# Design review: a minibinder for a Chloroflexota peptidyl-prolyl isomerase

The starting design is a 79-residue, three-helix minibinder that rests mainly on its third helix against a peptidyl-prolyl cis-trans isomerase from Chloroflexota. Nothing here is measured: all structures and outcomes are predictions.

Target: MSPEKLGQNPQTADTVLVHYTGTLENGEQFDSSIDREPLEFVIGTEQVIKGFEEGVKSLVIGETKTIRLEPEDAYGEWTEALLIKTPAEPLPPGMGVGAKLQLQNGQIVVIYEITDEHITLDANHELAGKVLIFELTLVDINP

Starting design: QSEEEIKEFINKNLDEYYPIMNERAKEQGLEPISKEDVNKVGDKLFDELYEKFKKLSPFQQLIFVQVSIAVYFELLFYQ

Structure prediction before any mutation:
């Protein structure tokens, strides 16, 4: 709690502690840190989406702002370019179109289409195409 | 984005996955992934990403490559 950091914005390479609540335009909450420890990340390391980091960089310690992120500044627009075809193969029992599948590297995809020749996987983020509204509170810089 | 930058990006991700996938192949009693198989995946990913990279943000390019690698190696082990 150094006095000199109280009036400063976070800079590249700073570690920040941030509380946030994320909602969609319809008011539905999709994530929040309020019941947990603040989110910790390093500015400039692409640990969070671009619009979130830019919002945090605009704050001073103790300040709360609400920001609105268009998809370009969040998870992007939904795109057909992230539909990945693979040869048709047996799927786990109960898996069909719309089911979530976790790959061995931890990535989650959604089964988009099943044909006799191919399975198409949707690798778009579940929030792709969504406007995200974040209430951000900068808790600390370089704790 | 030059062809060399796209190729380097793909190879960096393949190098990261290669030892992990070989360890998993060993745990399952499967044959290790050959360098030839890695090169085939790299070539296919290059062709696909080269066509798509202007339509994808850098984050989306990373997701495309990581999902494609995981899908490819899972299928290679299965067959």
């Amino acid at each position: 709690m150094s006095p000199e950091k109280l009036g400063q914005n976070p800079q590249t390479a700073d570690t920040v502690l941030v509380h946030y609540t994320g909602t969609l335009e319809n008011g539905e909450q999709f994530d929040s840190s309020i019941d947990r420890e603040p989110l910790e990340f390093v500015i400039g390391t692409e640990q969070v989406i671009k619009g979130f980091e830019e919002g945090v960089k605009s704050l001073v310690i103790g300040e709360t702002k609400t920001i609105r992120l268009e998809p370009e500044d969040a998870y992007g627009e939904w795109t057909e370019a992230l539909l990945i075809k693979t040869p048709a193969e047996p799927l786990p029992p109960g898996m069909g179109v719309g089911a979530k599948l976790q790959l061995q590297n931890g990535q989650i995809v959604v089964i988009y289409e099943i044909t006799d020749e191919h399975i198409t996987l949707d690798a778009n983020h579940e929030l792709a195409g969504k406007v995200l509204i974040f209430e951000l509170t900068l808790v600390d810089i370089n704790p | 984005q030059s062809e060399e930058e796209i190729k380097e990006f793909i190879n960096k991700n393949l190098d990261e996955y290669y030892p992990i996938m070989n360890e998993r192949a060993k745990e399952q009693g499967l044959e290790p992934i050959s360098k030839e198989d890695v090169n085939k995946v790299g070539d296919k990913l290059f062709d696909e990403l080269y066509e798509k990279f202007k339509k994808l943000s850098p984050f989306q390019q990373l997701i495309f490559v990581q999902v494609s690698i995981a899908v490819y190696f899972e299928l290679l082990f299965y067959q």

On helix 3, the binder's Phe64 and Val67 cover a largely nonpolar patch formed by the target's Leu82, Ile84, Leu103 and Val109. The binder's Tyr17, Arg24, Gln66 and Glu74 meet a polar edge made of the target's Gln104, Asn105 and Gln107, while binder Lys52 and Gln60 hydrogen-bond to the target backbone at Ala81 and Glu77. Each candidate changes binder residues in the parent, the best design so far.

## Helix 3 and its neighbours on helix 1

The first candidate has threonine in place of Ile63, isoleucine in place of Val71 and asparagine in place of Tyr78, all on helix 3. It is predicted to associate about as readily as the parent, which stays. Thr63 still meets target Ala123, Ile71 trades target Thr86 for Leu121, and Asn78 gives up a marginal contact with target Glu89.

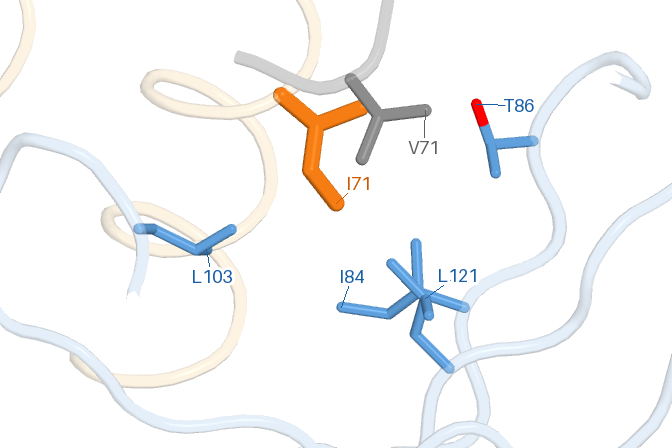
Isoleucine in place of Val71 near target Ile84, Thr86, Leu103 and Leu121, with the old side chain gray, the new one orange and target residues blue. Each close-up shows one of several predicted models, with close polar atoms joined by dashes; only those that persist from model to model count as bonds in the text.

With glycine in place of Ala70 and serine in place of Leu75, predicted binding is impaired. Both smaller residues only graze their former partners, target Leu103 and Glu89, and binder Gln60 loses its bond to target Glu77. Lost packing and glycine's tendency to loosen a helix could both contribute.

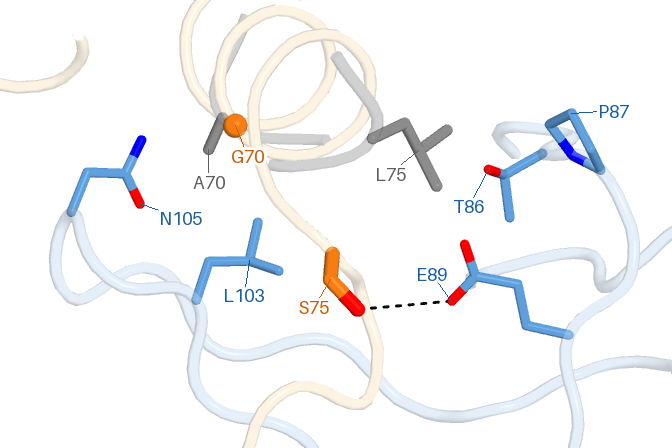
Glycine in place of Ala70 and serine in place of Leu75, with target Thr86, Pro87, Glu89, Leu103 and Asn105.

Carrying lysine in place of Gln66 and phenylalanine in place of Leu75, the modelled complex appears about as stable as the parent. Lys66 keeps the backbone hydrogen bond to target Asn105 and lies against Gln107 instead of bonding to it. Phe75 reaches target Thr86 as well as Glu89, without an overall gain.

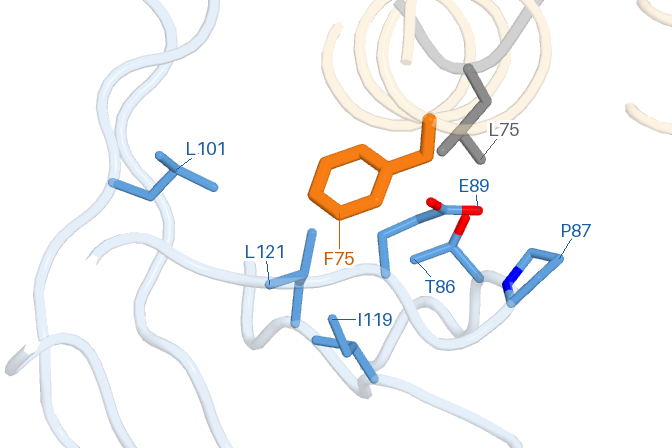
Phenylalanine in place of Leu75, with target Thr86, Pro87, Glu89, Leu101 and Leu121.

A candidate with lysine in place of both Arg24 and Gln28 on helix 1, plus valine in place of Gln66, is predicted to associate less readily. Lys24 still touches target Gln104 but makes neither of arginine's hydrogen bonds to it, and Lys28 has no steady partner. Val66 loses the bonds to target Asn105 and Gln107. Stripping so much bonding from the polar edge is the likely cost.

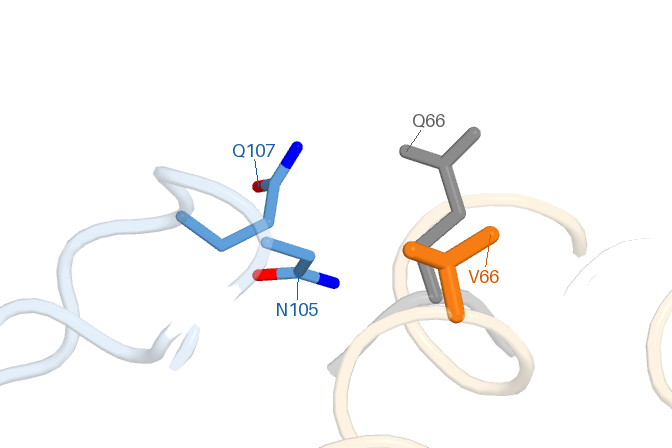
Valine in place of Gln66, with target Asn105 and Gln107.

With histidine in place of Gln28 and methionine in place of Leu75, predicted binding is preserved. His28 drops a faint contact with target Gln104, and the flexible Met75 settles on target Pro87 rather than Glu89. The parent stays.

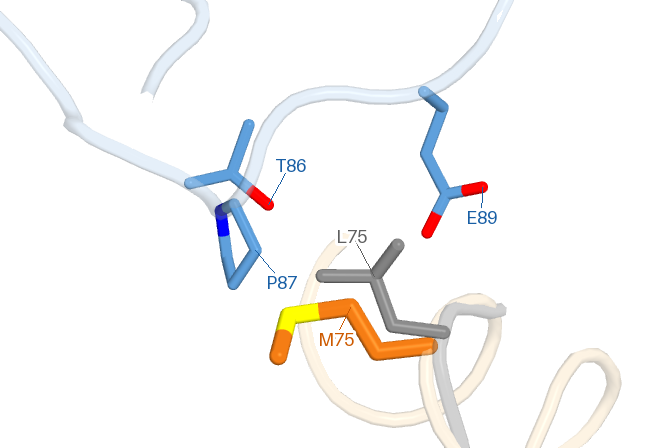
Methionine in place of Leu75, with target Thr86, Pro87 and Glu89.

Carrying isoleucine in place of Phe64 and histidine in place of Glu74, the computed complex appears about as stable as the parent. Ile64 still covers target Leu82 and Ile84, suggesting that an aromatic ring is optional here. His74 leaves target Gln104, and binder Tyr17, Arg24 and Gln60 lose contacts. New bonds from binder Lys52 to the backbone of target Leu83, and from binder Gln66 to target Asn105, may compensate.

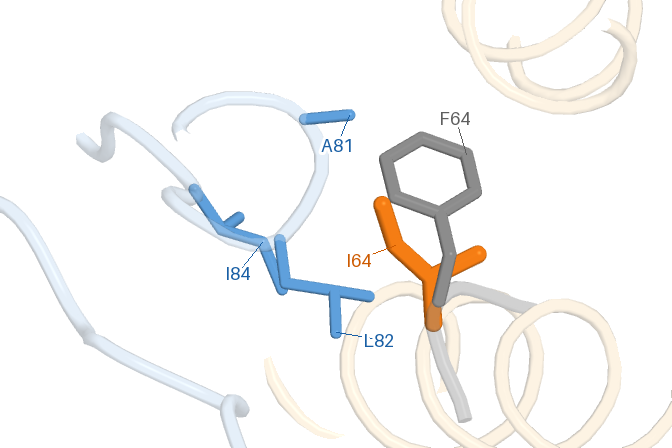
Isoleucine in place of Phe64, with target Ala81, Leu82 and Ile84.

## The loop leading into helix 3

The next candidate has glutamine in place of Leu56 in the loop, with lysine in place of Gln60 and aspartate in place of Tyr78 on helix 3. It is predicted to associate far less readily and is rejected. No reliable bound arrangement emerges, so new contacts cannot be read. In the parent, Leu56 and Gln60 both cover target Leu82, and Gln60 bonds to the target backbone. Disturbing them together may unseat this end, and Asp78 may add repulsion near target Glu89.

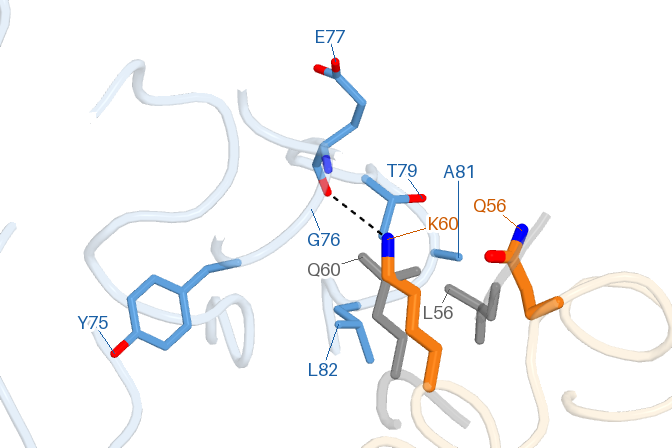
Glutamine in place of Leu56 and lysine in place of Gln60, with target Tyr75, Glu77, Ala81 and Leu82.

With asparagine in place of Ser57 in the loop and tyrosine in place of Phe59 early in helix 3, predicted binding is improved. Where serine had no steady partner, Asn57 bonds to the backbone of target Glu72 and Ala74, a job that suits an amide. Phe59 only brushed target Tyr75, whereas Tyr59 nestles against Ile49, Tyr75 and His125. Binder Leu56 loses target Ala81, but the wider footprint seems to outweigh that. Both changes enter the new parent, and their shares cannot be separated.

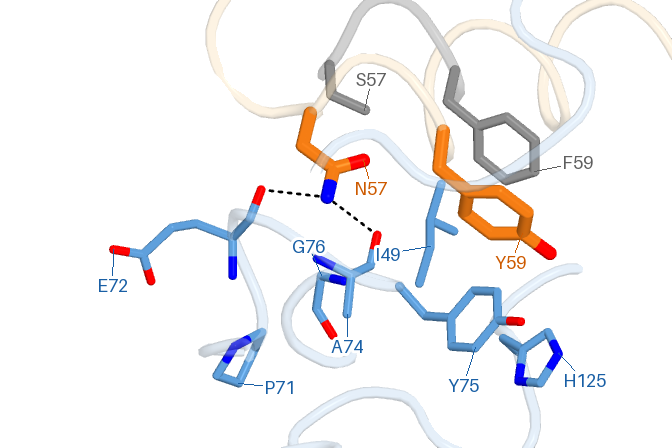
Asparagine in place of Ser57 and tyrosine in place of Phe59, with target Ile49, Glu72, Ala74, Tyr75 and His125.

Carrying glycine in place of Asn57, isoleucine in place of Leu75 and tyrosine in place of the terminal Gln79, the modelled complex appears less stable than this parent. Gly57 forfeits both backbone bonds, Ile75 keeps target Pro87 but loses Glu89, and Tyr79, like the glutamine, finds no partner. The result fits a useful role for Asn57 without isolating it.

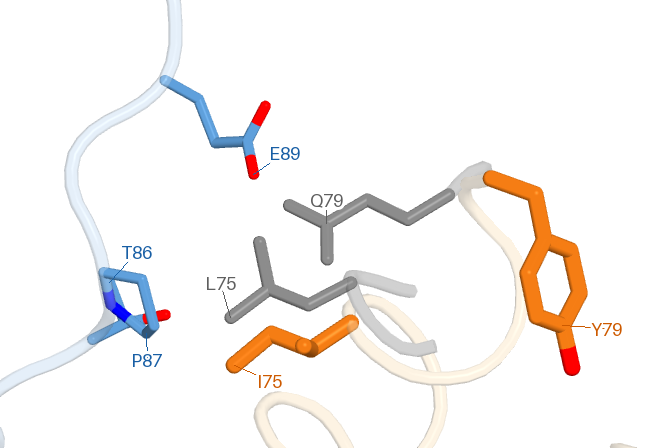
Isoleucine in place of Leu75 and tyrosine in place of Gln79, with target Thr86, Pro87 and Glu89.

## Around the target's Gln104 and Gln107

A candidate with phenylalanine in place of Met21 on helix 1, arginine in place of Lys40 on helix 2 and serine in place of Pro58 on helix 3 is predicted to associate more readily. Phe21 lies against target Gln104, which methionine hardly reached, and a flat ring is a reasonable partner for an amide. Position 40 stays out of contact, and Ser58 only grazes target Lys50. Phe21 is the most visible explanation, though effects on the binder's own fold are possible. All three changes pass into the new parent.

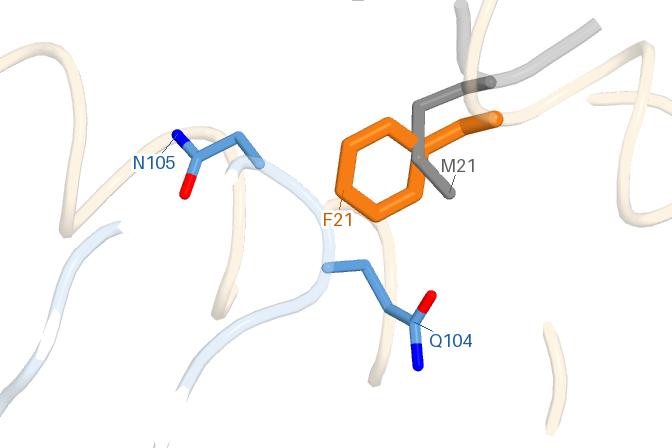
Phenylalanine in place of Met21, with target Gln104 and Asn105.

With asparagine in place of Ser58 and valine in place of Ile63, predicted binding is preserved, and the parent stays. Asn58 gives up the faint touch on target Lys50. Val63 meets target Ala123, whereas this parent's isoleucine rests on Leu82 and Gln107. As with threonine earlier, a smaller branched residue seems acceptable.

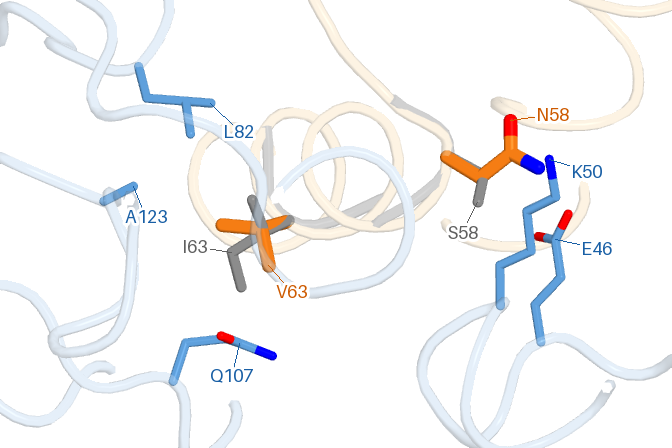
Asparagine in place of Ser58 and valine in place of Ile63, with target Glu46, Lys50, Leu82, Gln107 and Ala123.

Carrying valine in place of Ile6 on helix 1 and glutamine in place of Ala70, the computed complex appears about as stable as the parent. Position 6 remains outside the interface. Gln70 keeps alanine's contacts with target Leu103 and Asn105, and adds hydrogen bonds to Gln104, Asn105 and Gln107. However, binder Arg24, Gln66 and Val67 each lose a contact along that edge, which may cancel the benefit.

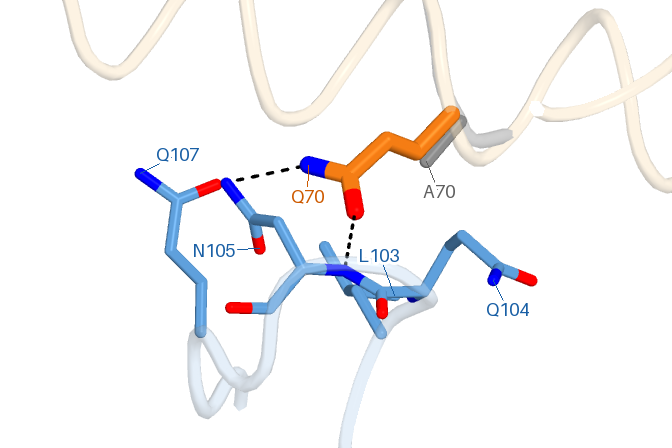
Glutamine in place of Ala70, with target Leu103, Gln104, Asn105 and Gln107.

Another candidate combines lysine in place of Glu27 on helix 1, glutamate in place of Lys44 on helix 2 and, again, glutamine in place of Ala70. It is predicted to associate about as readily as the parent. Neither charge reversal has a steady target contact. Gln70 forms the same bonds, while binder Arg24 and Ile63 lose packing. Extra hydrogen bonds again bring no net gain, and Ala70 stays.

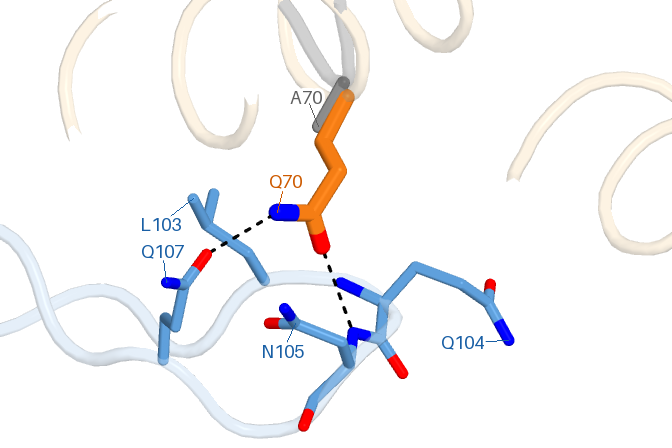
Glutamine in place of Ala70 in this candidate, beside target Leu103, Gln104, Asn105 and Gln107.

With serine in place of Tyr17 on helix 1, asparagine in place of Ile63 and leucine in place of Ala70, predicted binding is impaired. Ser17 no longer reaches target Asn105. Asn63 exchanges packing on target Leu82 and Gln107 for bonds to Gln107 and the Ala123 backbone, and Leu70 finds no partners beyond alanine's. Binder Gln66 also loses both its hydrogen bonds, so the new polar contacts probably fail to repay the losses.

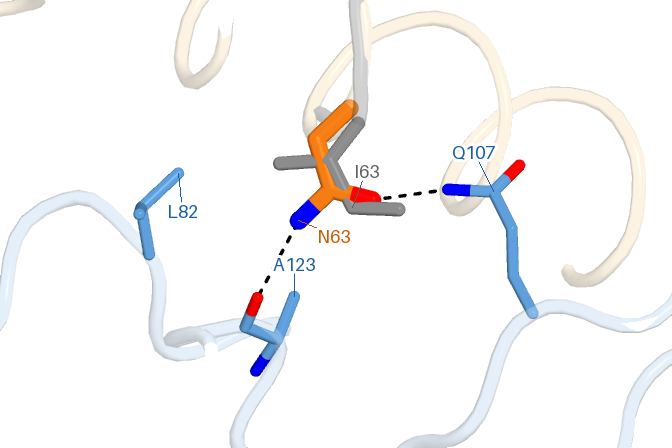
Asparagine in place of Ile63, with target Leu82, Gln107 and Ala123.

Carrying isoleucine in place of Phe21, with phenylalanine in place of Leu62 and valine in place of Ala70 on helix 3, the modelled complex appears less stable. Ile21 loses target Gln104, position 62 remains marginal, and Val70 touches the same target residues as alanine. Binder Gln66 shifts its side-chain bond from target Gln107 to Asn105. Losing the ring is a plausible cause, as is valine's poorer fit to a helix.

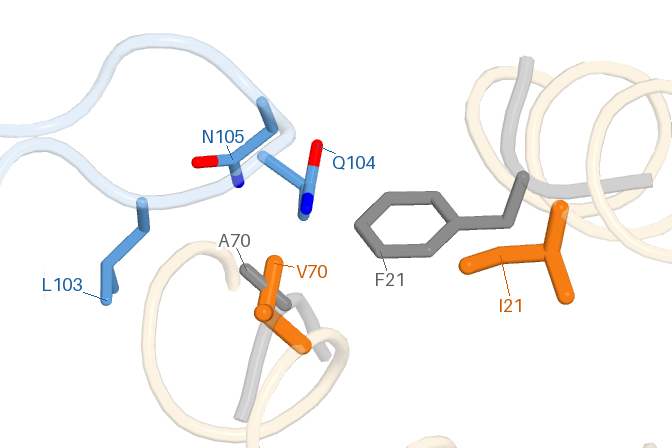
Isoleucine in place of Phe21 and valine in place of Ala70, with target Leu103, Gln104 and Asn105.

## Near the target's Ala81 and Ile84

A candidate with isoleucine in place of Arg24, tyrosine in place of Lys52 on helix 2 and isoleucine in place of Ser68 on helix 3 is predicted to associate far less readily. Tyr52 still touches target Ala81 but loses lysine's bond to its backbone. Ile24 keeps contact with target Gln104, and Ile68 rests on target Ile84, which serine only skimmed. Binder Gln60 loses a bond to the backbone of target Tyr75, and binder Ile63 leaves target Leu82 and Gln107. Lost anchoring may matter, but the contacts do not fully explain so large a drop.

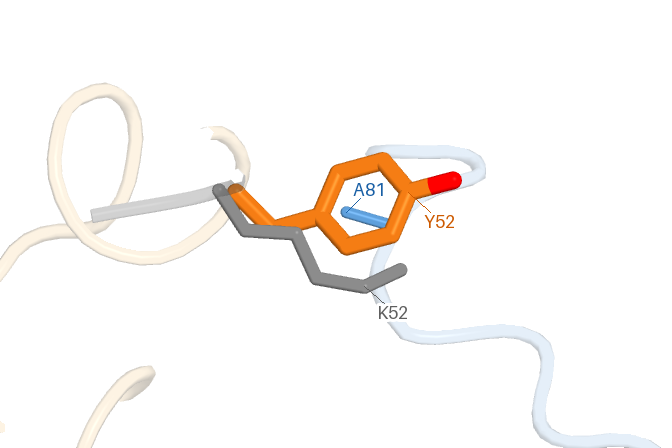
Tyrosine in place of Lys52, with target Ala81.

## What this target wants from a binder

The best design carries Phe21, Arg40, Asn57, Ser58 and Tyr59. It is predicted to bind far better than the starting design, with a confidently modelled interface.

Final design: QSEEEIKEFINKNLDEYYPIFNERAKEQGLEPISKEDVNRVGDKLFDELYEKFKKLNSYQQLIFVQVSIAVYFELLFYQ

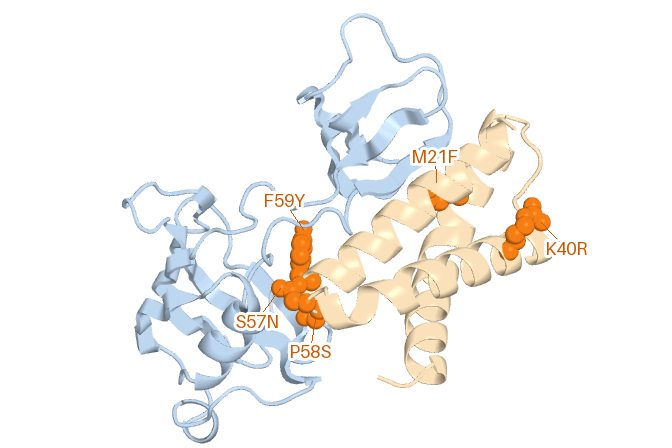
The whole final complex, with the target pale blue, the binder pale orange and side chains that differ from the start as orange spheres.

The predictions favor a nonpolar core with polar anchors around it, although every change was tested alongside others. Binder Leu56, Ile63, Phe64 and Val67 cover the patch around target Leu82, Ile84 and Leu103, with some latitude at 63 and 64. Binder Lys52, Asn57 and Gln60 supply hydrogen bonds to the target backbone, and Tyr59 extends the interface to target Ile49, Tyr75 and His125.

Along the target's Gln104, Asn105 and Gln107, the favored binder has aromatic rings at 17 and 21, arginine at 24 and a long polar residue at 66. Alanine suffices at binder position 70, with glutamine comparable, and leucine, methionine or phenylalanine serves at 75.

The predictions argue against combinations that strip the backbone anchors, put polar residues at Leu56 together with a charge at Gln60, or replace Arg24. Glycine, valine and leucine at 70, and serine and isoleucine at 75, appear only in candidates predicted to bind less well. Added hydrogen bonds seem to offer little when neighbouring contacts are lost in exchange.